# Fitting a nanobody to a bacterial transcriptional repressor

How does a binder cover an oily patch surrounded by charges? On this bacterial transcriptional repressor, leucine and aromatic side chains lie among glutamates, arginines and exposed loop backbone. Shielding nonpolar surface from water is generally favorable, but any polar group buried along with it needs a new partner.

The target's sequence is: MKDILEQLKQQGYKLTKPREKVLEVLMHNHFAISAQDIHQKIKIIDKASVYRVLNLLEEFGLVNIENVNNEKLYCLARDPHHHVICKKCGYSEEVACTYSFDDFKNFINVQHQLTLTGLCKKCSN

The starting nanobody's sequence is: QLQLVESGGGLVQAGGSMRLSCAASRNVVDYVLGWHRQAPGKQRELVAKIFDGLALYADSVKGRFTISRDNTKNTVYLQMNSLKVEDTAVYYCAAFNPATRENYWGQGTQVTVSS

Residues are numbered sequentially along each chain, without antibody numbering. All structures and effects described here come from computation rather than experiment. Each candidate is compared with its parent, the best design so far, and its replacements are carried forward only if it ranks higher.

## The nonpolar patch and its charged border

Does replacing the binder's Val32 with Phe improve affinity? No, predicted affinity drops. In the parent, this CDR1 valine rests against the target's Phe60. The candidate cannot be placed reliably on the target, so any explanation is an inference, but a bulky ring may not fit where the compact valine sits.

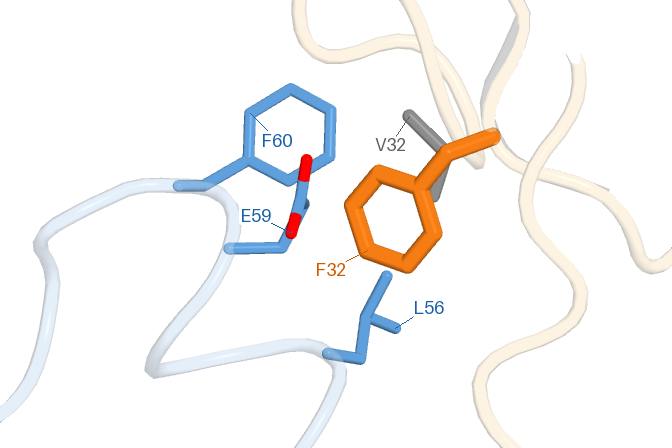
Val32 to Phe is overlaid on the parent's pose, with the old side chain gray, the new one orange, and target Leu56, Glu59 and Phe60 blue. In every panel, a dashed line is a polar contact in that particular model; some don't hold up in repeat predictions, and the text doesn't count them.

Would the Phe51 to Gln candidate bind more weakly than the parent, or more strongly? More weakly, the prediction says. Phe51, in CDR2, lies against the target's Arg19, Leu56 and Phe60. Glutamine's position is uncertain, but a polar amide is probably a poor substitute for a broad ring on this largely oily surface.

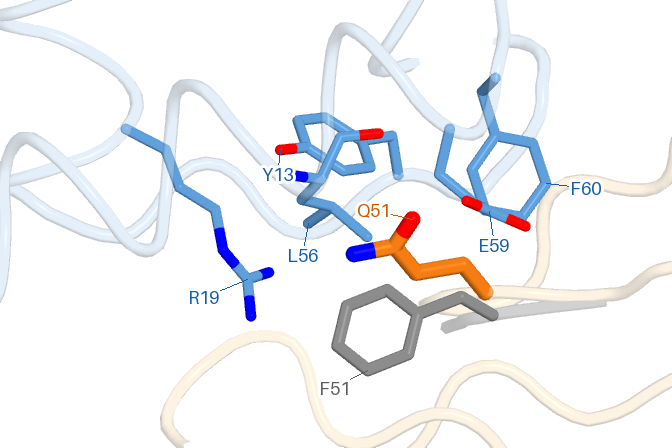
Phe51 to Gln is overlaid on the parent's pose beside target Arg19, Leu56 and Phe60.

Could Asp52 to Ser give the binder a tighter hold? No, the modelled hold is looser. This CDR2 aspartate touches the target's Lys14 and forms a salt bridge with its Arg19. No dependable arrangement emerges with serine, which lacks the charge for that bridge and may suffer for it.

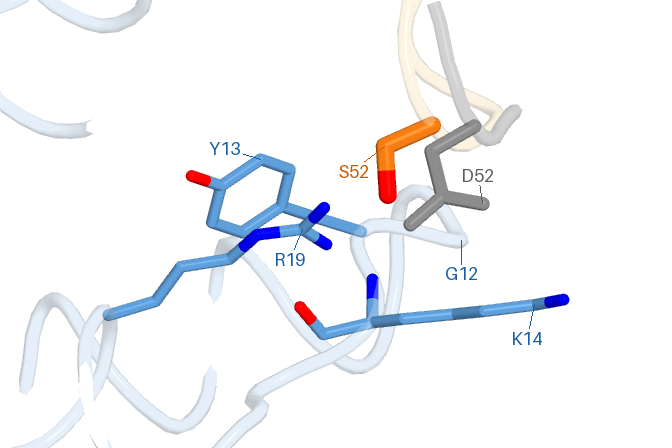
Asp52 to Ser is shown on the parent's pose near target Lys14 and Arg19.

## The CDR3 and CDR2 contacts

Does Pro98 to Tyr disrupt association with the target? Yes, association is predicted to suffer. Pro98, in CDR3, nestles against the target's Arg52 and Leu56, while its backbone hydrogen-bonds to target Asn55. Proline restricts the backbone, so tyrosine might both relax the loop and crowd the helix, although its placement is unresolved.

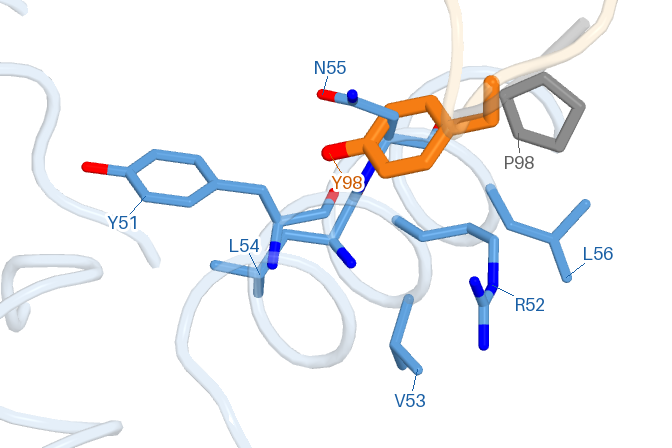
Pro98 to Tyr is superimposed on the parent's pose by target Arg52, Asn55 and Leu56.

Is Asp52 to Leu a favorable change for binding? No, it is computed to be unfavorable. Leucine branches much as aspartate does, but cannot form the salt bridge to target Arg19. Its contacts are uncertain, yet taken with serine, it suggests that charge matters here.

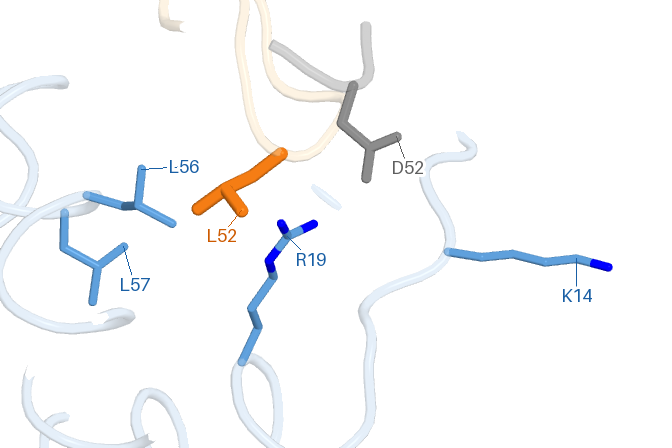
Asp52 to Leu appears with target Lys14, Arg19 and Leu56.

What do Lys49 to Tyr and Pro98 to Phe together do to the interaction? They loosen it in the model. The parent's Lys49, in CDR2, forms a salt bridge with target Glu59, hydrogen-bonds to that residue's backbone, and leans on both it and target Phe60. The candidate, whose binding geometry is unclear, gives up this charge along with the proline beside target Leu56. Either loss could be responsible.

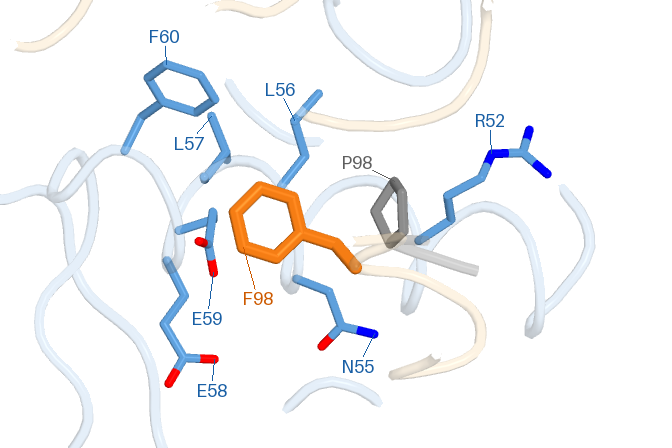
Pro98 to Phe is laid onto the parent's pose near target Arg52, Asn55 and Leu56.

Does Phe96 to Tyr raise the binder's affinity? No, expected affinity falls. This CDR3 ring sits against the target's Glu59. Tyrosine adds only a hydroxyl, which might be crowded or stripped of water there, but without a trustworthy structure the cause remains open.

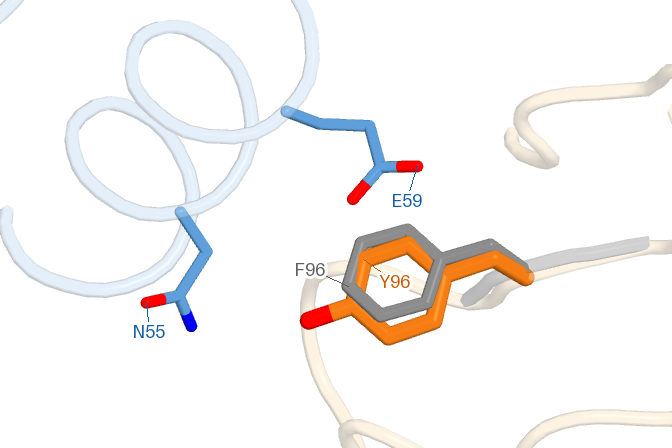
Phe96 to Tyr is overlaid on the parent's pose beside target Asn55 and Glu59.

## CDR2 along the target's loop and helices

Would a candidate with Gly53 to Glu and Leu54 to Met bind more weakly or more strongly? More strongly, by prediction, and it becomes the parent. The binder's Gly53 only grazes target Gln11 and Gly12, whereas Glu53 makes a backbone-to-backbone hydrogen bond with Gly12. Met54 keeps leucine's contacts with target Tyr13 and Phe60 but loses Gln11, and the binder's Lys49 stops packing against target Glu59 while keeping its polar bonds. The new backbone bond or methionine's flexibility may help, but neither replacement can be credited alone.

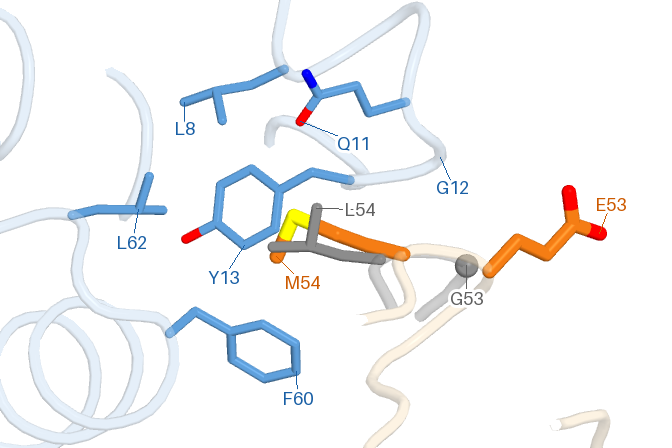
Gly53 to Glu and Leu54 to Met appear with target Gln11, Gly12, Tyr13 and Phe60.

Could Lys49 to Met tighten the binder's grip? No, the predicted grip is far looser. Methionine has a similarly long side chain that could in principle still meet target Phe60, but it lacks the ammonium group that bonds to target Glu59. No reliable complex emerges, and the missing polar anchor is a likely reason.

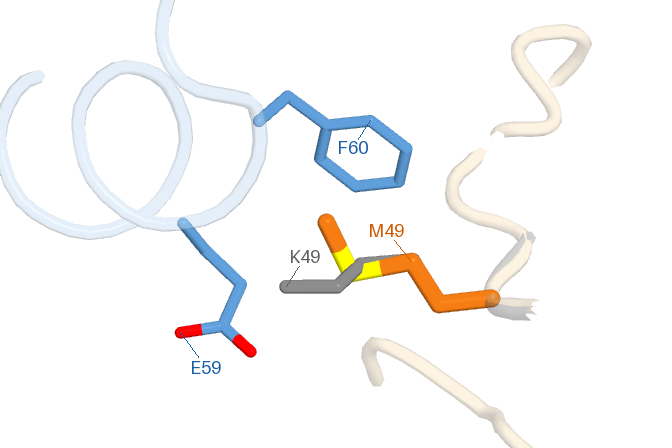
Lys49 to Met is shown on the parent's pose against target Glu59 and Phe60.

Does Asp52 to Glu disrupt association? No, modelled association improves, and the parent now carries Glu52 alongside Glu53 and Met54. Both acids touch target Lys14, hydrogen-bond to its backbone and pair with target Arg19, so the contacts alone do not explain the gain. Glutamate's extra methylene may let it reach the same partners with less strain.

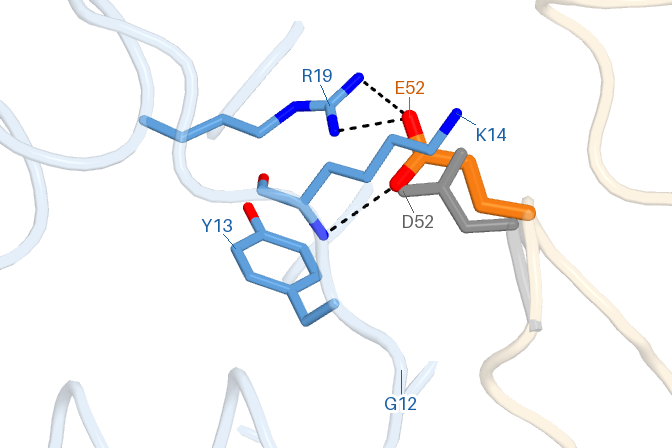
Asp52 to Glu appears beside target Tyr13, Lys14 and Arg19.

## The helical face and its edges

Is combining Phe51 to Gly with Arg101 to Lys favorable for binding? No, it is predicted to be strongly unfavorable. Glycine removes the ring that covers target Arg19, Leu56 and Phe60. In CDR3, Arg101 hydrogen-bonds to target Asn55 and forms a salt bridge with target Glu58, and lysine at least retains its charge. The lost ring seems the likelier cause, but the replacements come together and the candidate's placement is uncertain.

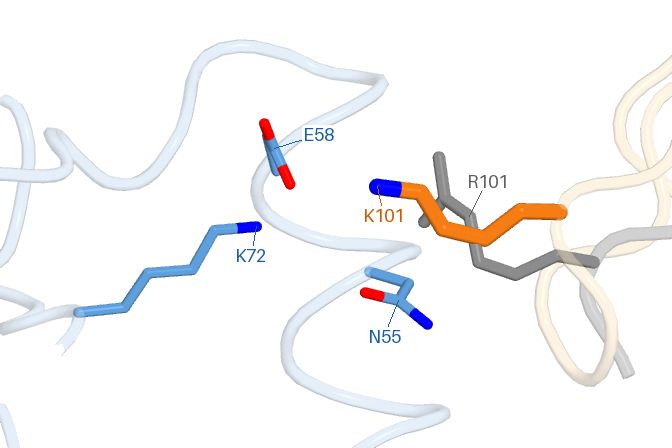
Arg101 to Lys appears with target Asn55, Glu58 and Lys72.

What happens to the interaction with Val32 to Trp and Met54 to Trp? The computed interaction loosens greatly. In this parent, Val32 meets target Glu59 and Phe60, while Met54 meets target Tyr13 and Phe60. Large indole rings may overcrowd the space around that shared phenylalanine, though there is no settled structure to show which is at fault.

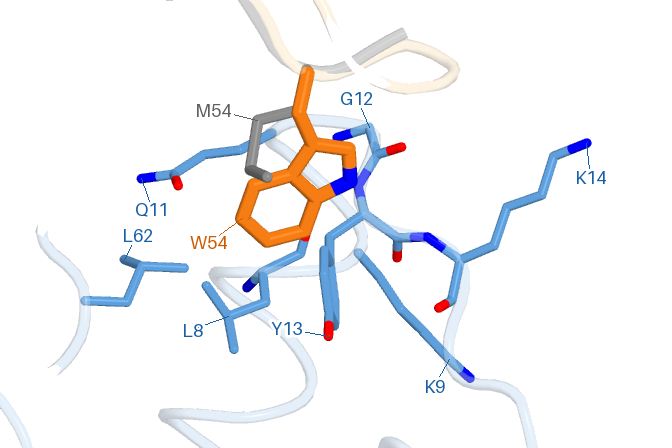
Met54 to Trp is superimposed on the parent's pose near target Gln11, Gly12 and Tyr13.

Does pairing Val32 to Phe with Lys49 to Val improve affinity? No, predicted affinity drops sharply. Phe32 has already fared worse on its own in the starting design, and valine cannot reproduce lysine's bonds to target Glu59. The new contacts are unresolved, but crowding and lost charge plausibly both contribute.

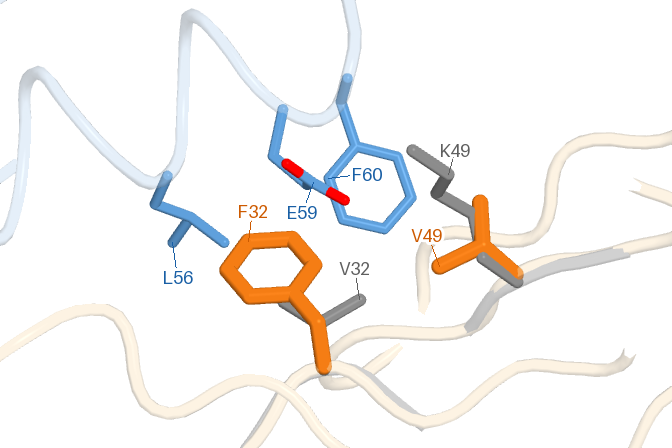
Val32 to Phe and Lys49 to Val are laid onto the parent's pose by target Leu56, Glu59 and Phe60.

Would the Asn103 to Arg candidate bind more weakly than the parent, or more strongly? More strongly, according to the model, so Arg103 joins the parent. This CDR3 asparagine has no consistent contact with the target, whereas arginine forms a salt bridge with target Glu59. The binder's Phe96 also gains contact with target Asn55. A longer, positive side chain probably brings the acid within reach.

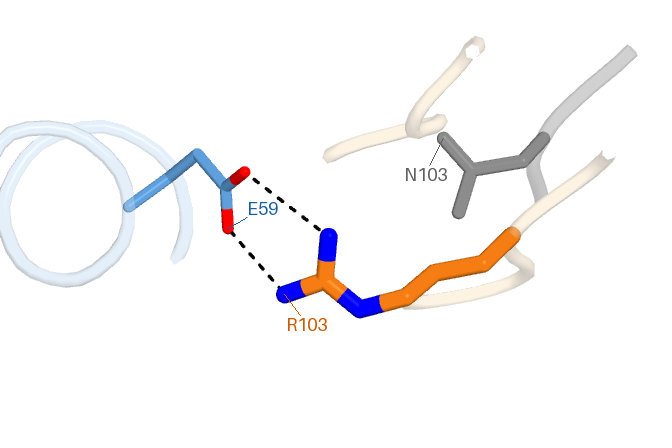
Asn103 to Arg appears beside target Glu59.

Could Arg101 to Thr give a tighter hold? No, the predicted hold stays similar, and the parent keeps arginine. Threonine still rests against target Asn55 but loses the hydrogen bond to it and the salt bridge to target Glu58. It also removes a positive charge close to target Lys72, so relieved repulsion may offset the lost attraction.

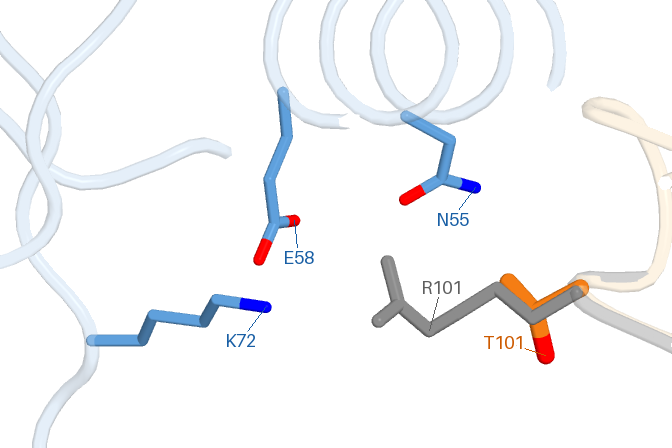
Arg101 to Thr is shown with target Asn55, Glu58 and Lys72.

Does Phe51 to Pro disrupt association? Yes, the expected disruption is severe. Proline is unlikely to span target Arg19, Leu56 and Phe60 as phenylalanine does, and it may distort CDR2. Its placement is undetermined, but the outcome fits the other candidates that remove this ring.

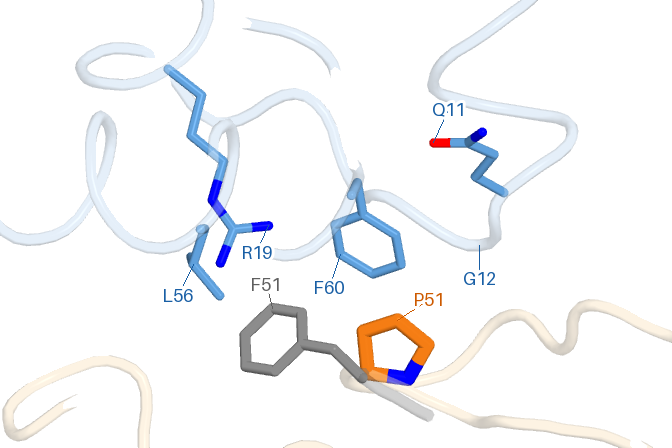
Phe51 to Pro is overlaid on the parent's pose near target Arg19, Leu56 and Phe60.

## The whole interface

The best design carries Asp52 to Glu, Gly53 to Glu, Leu54 to Met and Asn103 to Arg. It ranks far above the start, and its interface is predicted with confidence.

Its sequence is: QLQLVESGGGLVQAGGSMRLSCAASRNVVDYVLGWHRQAPGKQRELVAKIFEEMALYADSVKGRFTISRDNTKNTVYLQMNSLKVEDTAVYYCAAFNPATRERYWGQGTQVTVSS

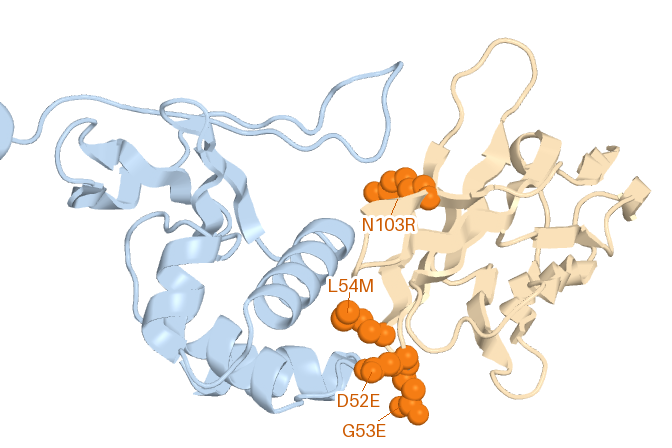
The final complex shows the target in pale blue and the binder in pale orange, with side chains that differ from the start as orange spheres.

The predictions favor closely fitted nonpolar side chains around the target's Phe60, supplied by the binder's Val32, Phe51, Met54 and its own Leu56. Phe51 also covers the target's Leu56, and Met54 extends over target Gln11, Gly12 and Tyr13. Along the target's helix, the binder's Phe96, Pro98 and Ala99 continue the packing.

At the border, the predictions favor complementary charges: binder Lys49 and Arg103 for target Glu59, and an acid at binder position 52, preferably glutamate, for target Arg19 and the Lys14 backbone. Binder position 101 accepts arginine or threonine about equally, while the separate contribution of Glu53 is unknown. The predictions argue against removing the binder's ring at 51, neutralizing 49 or 52, adding a hydroxyl at 96, or placing bulky aromatics at 32, 98 and possibly 54.